The target is a MoaD/ThiS family protein from Euzebya.

Target sequence: MASTTVRLPGVLRPAIGGVREVSVNGTTVREAVEDLCRQHPTLTVRLFDEDGHLRRHVLCVHNGATTRLDDELALADGDELAILPAVSGG

Starting nanobody (VHH), numbered sequentially rather than by an antibody scheme: EVQLVESGGGLVQPGGSLRLSCAASGRTFSILAMGWFRQAPGQEREFVALIAWSTPIADYSDSAKGRFTISRDNAKNTVYLQMNSLKPEDTGVYFCAAVAYDGTIRYYWGQGTQVTVSS

This is the structural model for those sequences.
């Protein structure tokens, strides 16, 4: 079971009471983001679309490399995932 | 599965207030959060407010902040949206939403209630 630190951009922190980082479990980005949203359900509308898929236009930095959140990359124990602010209106 | 029934919509003049309600039934134990989206004609559905089901944490869209207050009554499986200082721009169909987890994140939707803000 991998433990990942998720860093949240400033625009999302009010949705979870100002928390900057959350420790989550998951072997993929999707599992980690689902665990994040189980812990902080108000984030769900920011990260998942109406069909329950990770939003296509959300970017993240995974261990220093920028990728799309919906690429659902594998995670290793101790990984870091920084969610980036939305760059589009969607 | 979760079923959602909204009520409380109507016609109101600018500056007025309305209170929306949404009752959940079915597999309500899986609910993580409930809230509201809205859709004006010709527009995409947009987020309004969401409240966590087990903590007092709530989030609002920029357009709702300071004017709308979301609250809940867990015993009745009901979420409320108090809408004050209503503007014509708030006109639309307001949909109740529930975020649930049952092996995956899933949304459930009500059928919507019309809110019209007009002089």
């Amino acid at each position: 079971m991998a433990s990942t630190t998720v860093r949240l951009p400033g625009v999302l922190r009010p949705a979870i009471g100002g928390v900057r980082e959350v420790s989550v479990n998951g072997t993929t980005v999707r599992e980690a983001v689902e665990d994040l949203c189980r812990q902080h359900p108000t984030l769900t509308v920011r990260l998942f679309d109406e069909d329950g898929h990770l939003r296509r236009h959300v970017l993240c930095v995974h261990n220093g490399a920028t990728t799309r959140l919906d690429d659902e990359l594998a995670l290793a124990d101790g990984d870091e995932l920084a969610i980036l602010p939305a760059v589009s209106g969607g | 599965e979760v079923q959602l029934v909204e009520s409380g919509g109507g016609l109101v003049q600018p500056g007025g207030s309305l209170r929306l309600s949404c009752a959940a039934s079915g597999r309500t134990f899986s609910i993580l959060a409930m809230g509201w989206f809205r859709q004006a004609p010709g527009q995409e559905r947009e987020f309004v407010a969401l409240i966590a089901w087990s903590t007092p944490i709530a989030d609002y869209s920029d357009s709702a902040k300071g004017r709308f207050t979301i609250s809940r009554d867990n015993a009745k499986n009901t979420v409320y949206l108090q809408m004050n200082s209503l503007k014509p721009e708030d006109t639309g169909v307001y949909f109740c939403a529930a975020v649930a987890y049952d092996g995956t994140i899933r949304y459930y939707w009500g059928q919507g209630t019309q809110v019209t803000v007009s002089s």

All structures and outcomes here come from computational prediction, not from laboratory measurement.

## Design 1: p.Pro56Asp

Binder Pro56, in CDR2, has no stable contact with the target. Mutating it to aspartate is predicted to be harmless but brings no gain. Asp56 finds no partner either, which probably explains why the added charge matters little. The starting sequence remains the baseline.

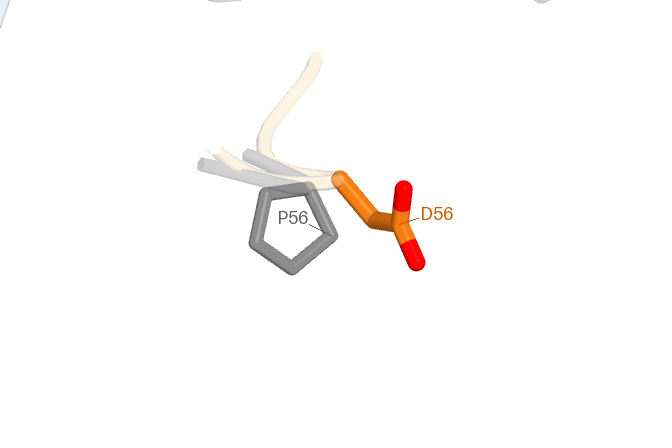
Close-up of p.Pro56Asp, with the old side chain gray and the new one orange; target residues, blue in close-ups, are too distant to appear. Dashes in these pictures mark polar contacts in a single prediction; the text goes by what most predictions agree on, which may be fewer bonds.

## Design 2: p.Ser54Gly

Ser54 is another CDR2 residue without a lasting target contact. The design scores level with the baseline, and the mutation is not kept. Gly54 is equally uninvolved, so the serine hydroxyl seems dispensable.

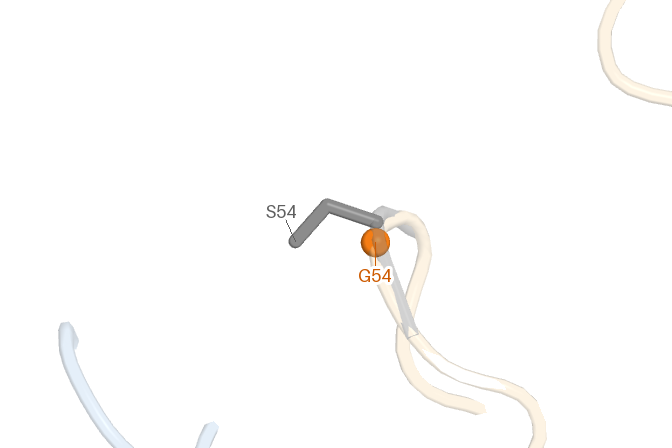
The p.Ser54Gly site, with no target residue near enough to draw.

## Design 3: p.Ser54Gly/p.Ile57Thr/p.Ala58Thr/p.Tyr101Leu

In CDR2, Ser54 has no partner, while Ile57 and Ala58 only graze the target around Ala15 and Thr42. In CDR3, Tyr101 lies against target Arg38 and hydrogen-bonds to it.

The combination scores above the baseline, and all four mutations carry forward. Leu101 rests on target Glu34, and both threonines stay marginal. Binder Leu32 trades target Pro41 for Cys37, while binder Asp59 and Ile105 gain target Thr42 and Gly52, respectively. Binder Thr104 loses its hydrogen bonds to target Arg30 and Glu34. The interface may settle into a better fit, but no single mutation can be credited.

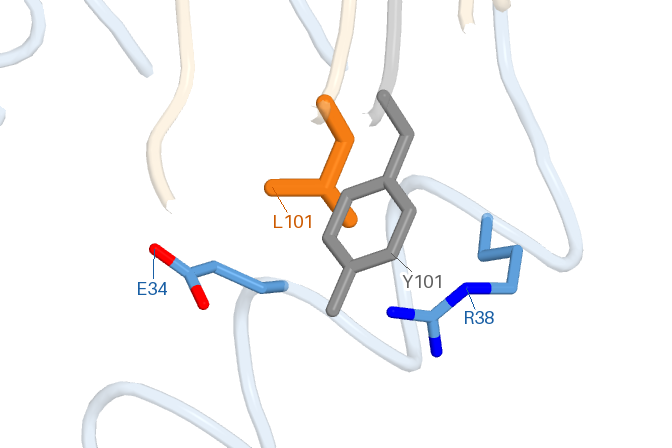
The p.Tyr101Leu mutation beside target Glu34 and Arg38.

## Design 4: p.Ile105Leu

Ile105, in CDR3, sits against target Thr44, Phe48 and Gly52. The swap is computed to be neutral, and isoleucine stays. Leu105 touches target Cys37 and Phe48 and makes a backbone hydrogen bond to Glu34. Either of these equally sized aliphatic side chains apparently covers the target's Phe48 adequately.

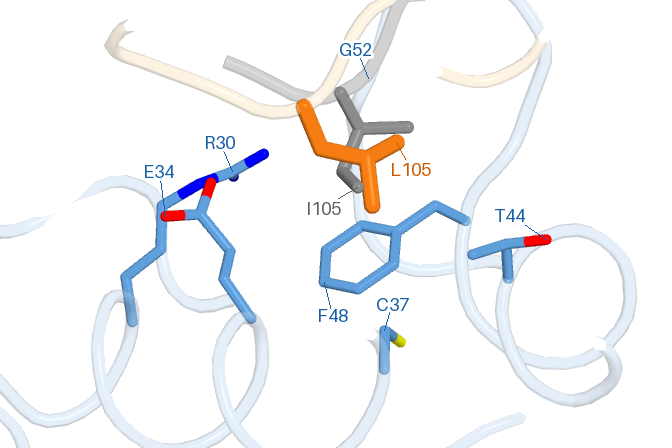
The p.Ile105Leu mutation among target Glu34, Cys37, Thr44, Phe48 and Gly52.

## Design 5: p.Asp59Ser

Asp59, in CDR2, forms a salt bridge with target Arg46 and touches Ala15 and Thr42. Serine scores below the baseline and is dropped. It keeps the Thr42 contact and hydrogen-bonds to Arg46, but loses Ala15. A neutral hydroxyl is probably a poorer partner for the positive arginine than a carboxylate.

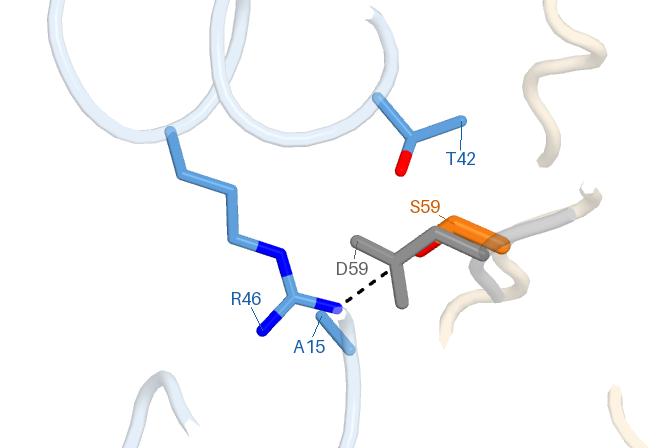
The p.Asp59Ser mutation with target Ala15, Thr42 and Arg46.

## Design 6: p.Leu32Phe

Leu32, in CDR1, leans on Cys37 and Arg38 in a target helix. Phenylalanine is predicted to be very harmful, so leucine stays. Phe32 meets target Pro41 and Thr44 instead. Elsewhere, binder Ile105 loses target Gly52, and binder Tyr107 loses its hydrogen bond to target Arg55. The larger ring may fit poorly enough to disturb CDR3 as well.

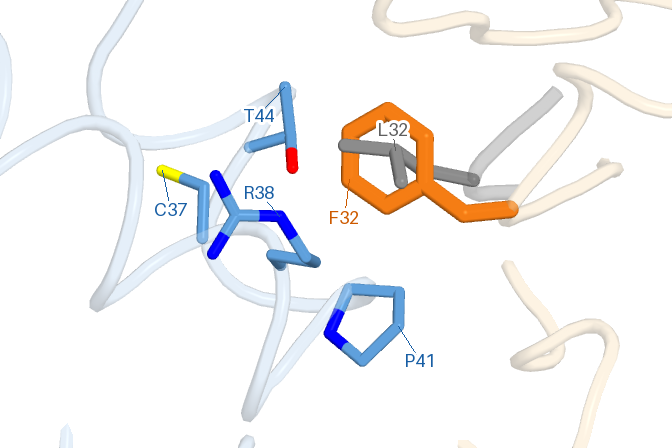
The p.Leu32Phe mutation near target Cys37, Arg38, Pro41 and Thr44.

## Design 7: p.Asp59Tyr/p.Leu101Ile/p.Ile105Phe/p.Tyr107Glu

Binder Asp59 pairs with target Arg46, while binder Leu101 and Ile105 cover target Glu34 and the Phe48 area. Tyr107, in CDR3, lies across target Val45, Asp49 and Glu50 and hydrogen-bonds to Arg55 and the Phe48 backbone.

This design scores far below the baseline and is discarded. Its position on the target cannot be predicted reliably. Removing the salt bridge and placing glutamate beside an acidic target loop are plausible causes, though the four effects cannot be separated.

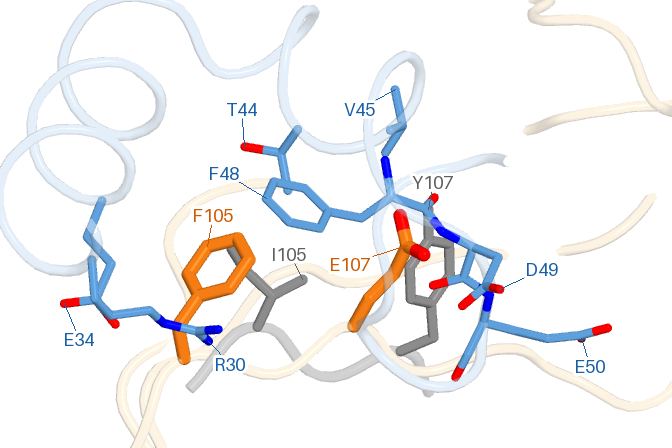
The p.Ile105Phe/p.Tyr107Glu mutations with target Glu34, Val45, Phe48, Asp49 and Glu50.

## Design 8: p.Val99Lys

Val99, in CDR3, contacts target Thr44. Lysine is computed to be strongly unfavorable and is not adopted. No dependable binding arrangement emerges. A site suited to compact, nonpolar valine probably cannot house a long side chain whose charge needs water or a partner.

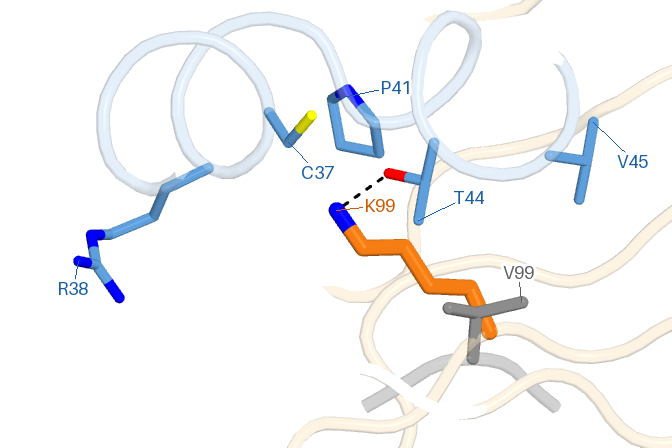
The p.Val99Lys mutation near target Pro41, Thr44 and Val45.

## Design 9: p.Met34Ile/p.Gly103Pro

Neither Met34 in CDR1 nor Gly103 in CDR3 consistently touches the target. Together the mutations are predicted to be helpful, and both enter the baseline. Binder Ile34 still has no partner, and Pro103 only brushes target Glu34. Binder Ile105 gains contact with that glutamate and loses target Gly52. Proline may stiffen the loop, or isoleucine may improve the nanobody's internal packing, but neither is tested alone.

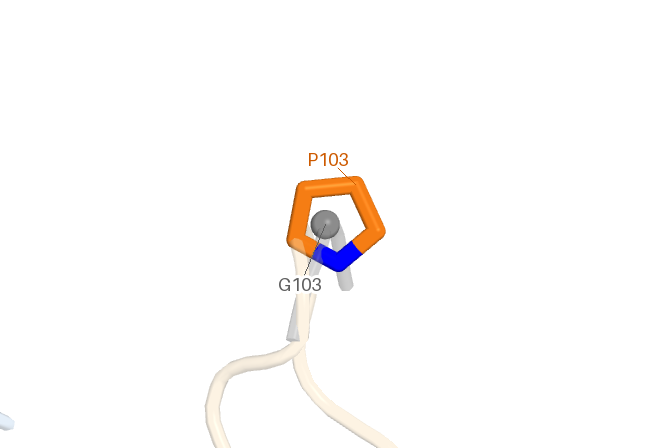
The p.Gly103Pro site, with no target residue in drawing range.

## Design 10: p.Leu32Phe/p.Leu50Thr

Binder Leu32 now touches target Cys37, Arg38 and Thr44, and Leu50 in CDR2 covers target Thr42 and Val45. The pair scores far below the baseline and is set aside.

Phe32 exchanges target Thr44 for Pro41, and Thr50 keeps only Val45. New contacts from binder Phe47 and Tyr60 to target Arg46, and from binder Asp59 to target Ala15, do not compensate. Phe32 is a likely contributor given design 6, and the smaller, polar threonine may add to the cost.

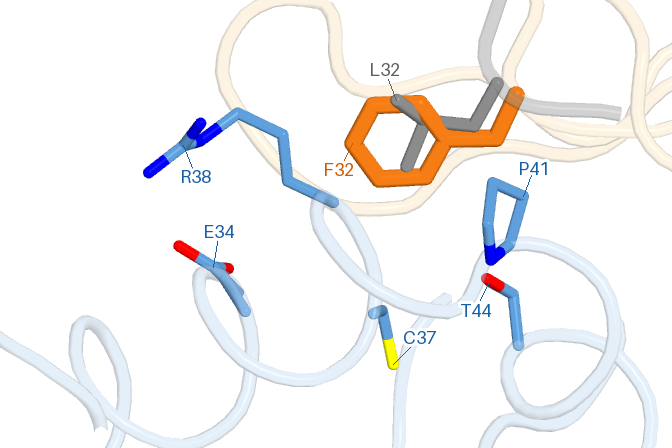
The p.Leu32Phe mutation with target Glu34, Cys37, Arg38, Pro41 and Thr44.

## Design 11: p.Leu32Met

An unbranched side chain replaces the CDR1 leucine that meets target Cys37, Arg38 and Thr44. The mutation is computed to be unfavorable, leaving the baseline unchanged. Met32 retains those contacts and adds Pro41, and binder Tyr60 gains a backbone hydrogen bond to target Arg46. The contacts do not explain the decline; leucine's shape and lower flexibility may suit the site better.

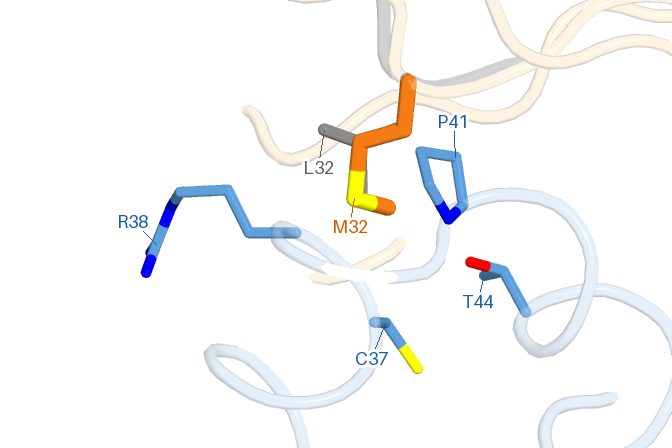
The p.Leu32Met mutation beside target Cys37, Arg38, Pro41 and Thr44.

## Design 12: p.Leu32Ile/p.Leu50Met/p.Asp59Tyr/p.Tyr107Glu

Both binder leucines rest on the target's helical surface, Asp59 pairs with target Arg46, and Tyr107 lines the target's Phe48–Glu50 loop. Changing all four is predicted to be very harmful, and none is kept. The modelled complex is too uncertain to assign contacts. The mutations shared with design 7, at positions 59 and 107, are suspects, but the leucine replacements could also matter.

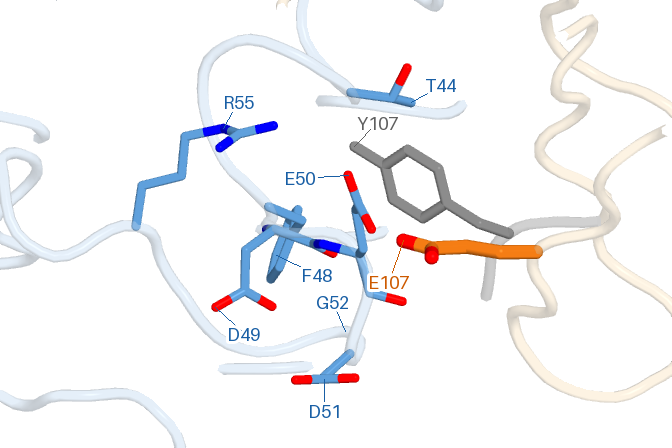
The p.Tyr107Glu mutation, overlaid on the earlier design's pose, with target Phe48, Asp49, Glu50 and Arg55.

## Design 13: p.Leu50Val/p.Tyr107Asn

Binder Leu50 and Tyr107 both touch target Val45, with the leucine also reaching Thr42 and the tyrosine the acidic loop. The result scores far below the baseline, which stands. No trustworthy placement is found. Shortening both side chains plausibly leaves gaps around target Val45, although each mutation's share is unknown.

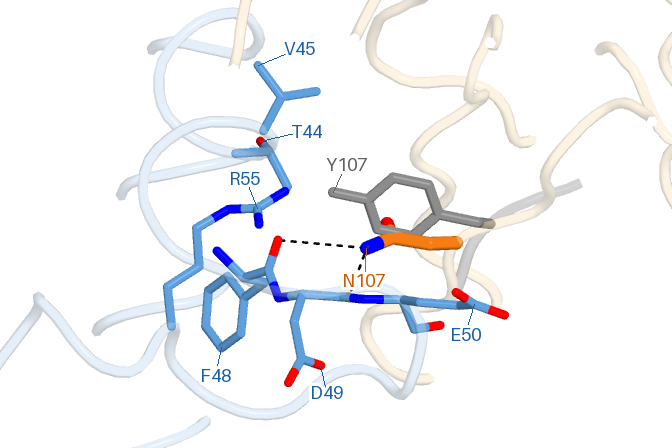
The p.Tyr107Asn mutation near target Val45, Phe48, Asp49 and Glu50.

## Design 14: p.Thr57Leu/p.Leu101Gln/p.Thr104Tyr/p.Tyr107Lys

Binder Thr57 skims target Ala15 and Thr42. In CDR3, Leu101 touches target Glu34, Thr104 again hydrogen-bonds to target Arg30 and Glu34 in this baseline, and Tyr107 lines the acidic loop.

The set is computed to be strongly unfavorable and is dropped, with its binding geometry unresolved. Although lysine complements the loop's charge, it lacks tyrosine's flat packing surface. That loss may matter, as may any of the other three mutations.

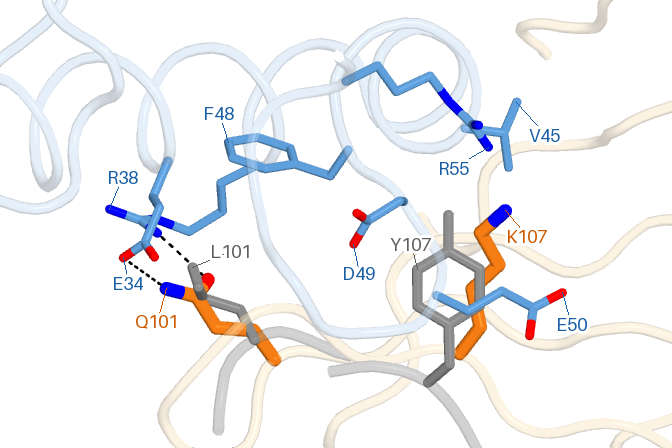
The p.Leu101Gln/p.Tyr107Lys mutations with target Glu34, Arg38, Val45, Asp49 and Glu50.

## Design 15: p.Ile105Trp

Binder Ile105 nestles against target Glu34 and Phe48, with a backbone hydrogen bond to Glu34. Tryptophan is predicted to be very harmful and is not retained. The nanobody can no longer be placed with confidence. Since leucine is tolerated here, the bulky indole probably exceeds the available space.

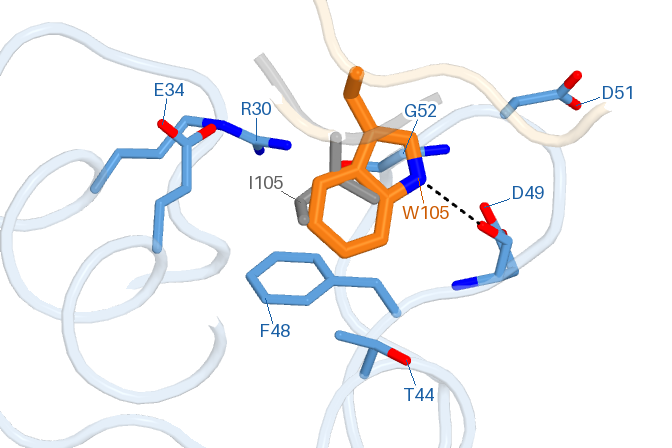
The p.Ile105Trp mutation among target Arg30, Glu34, Phe48 and Gly52.

## Design 16: p.Thr55Gly

Thr55, in CDR2, makes no persistent target contact. Glycine scores above the baseline and is kept. Gly55 has no partner either, so contacts do not account for the gain. Glycine may let the CDR2 turn adopt a less strained backbone shape.

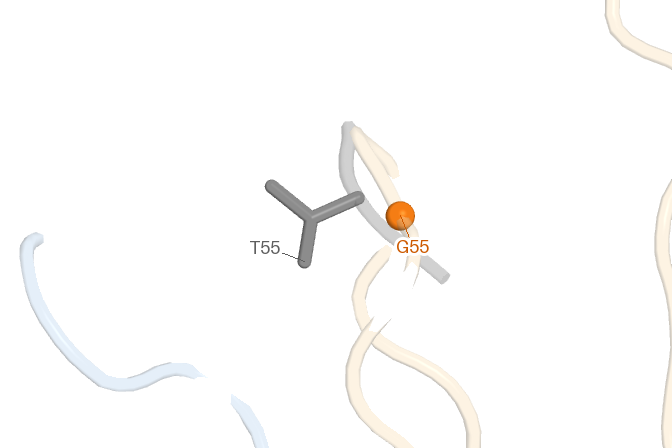
The p.Thr55Gly site, with no target residue close enough to show.

## The resulting nanobody

Design 16 is the best overall and carries p.Met34Ile/p.Ser54Gly/p.Thr55Gly/p.Ile57Thr/p.Ala58Thr/p.Tyr101Leu/p.Gly103Pro. It scores far above the starting design, and its interface is predicted with confidence.

Final sequence: EVQLVESGGGLVQPGGSLRLSCAASGRTFSILAIGWFRQAPGQEREFVALIAWGGPTTDYSDSAKGRFTISRDNAKNTVYLQMNSLKPEDTGVYFCAAVALDPTIRYYWGQGTQVTVSS

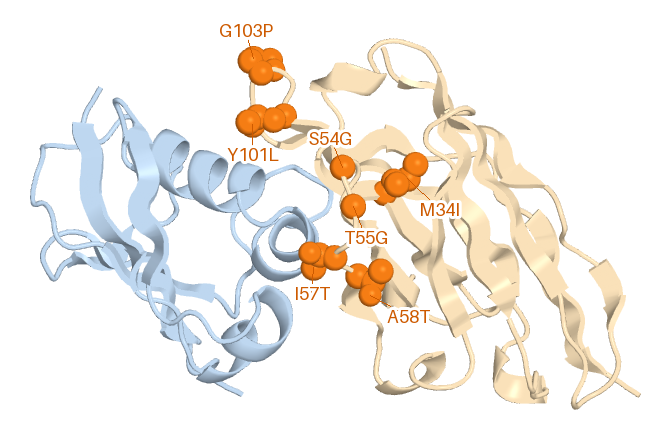
The final complex, with the target pale blue, the binder pale orange and side chains that differ from the start as orange spheres.

## What this target wants

The predictions favor modestly sized aliphatic side chains against the target's helices and adjoining loop. Binder Leu32 covers target Cys37, Arg38 and Thr44, Leu50 covers target Thr42 and Val45, Val99 meets target Thr44, and isoleucine or leucine at 105 meets target Phe48. Framework residues Phe37 and Phe47 add packing on target Val45, and Trp109 on target Glu50, though none is varied.

They also favor aspartate at binder position 59, opposite target Arg46, and tyrosine at 107, which combines packing with hydrogen bonding along the target's Phe48–Glu50 loop. Every design replacing Tyr107 scores far lower, but each also carries other mutations.

The computed gains keep this core and alter residues at its edge or away from the target. The changes to avoid in the binder are phenylalanine or methionine at 32, loss of the negative charge at 59, lysine at 99, tryptophan at 105 and, probably, loss of the ring at 107.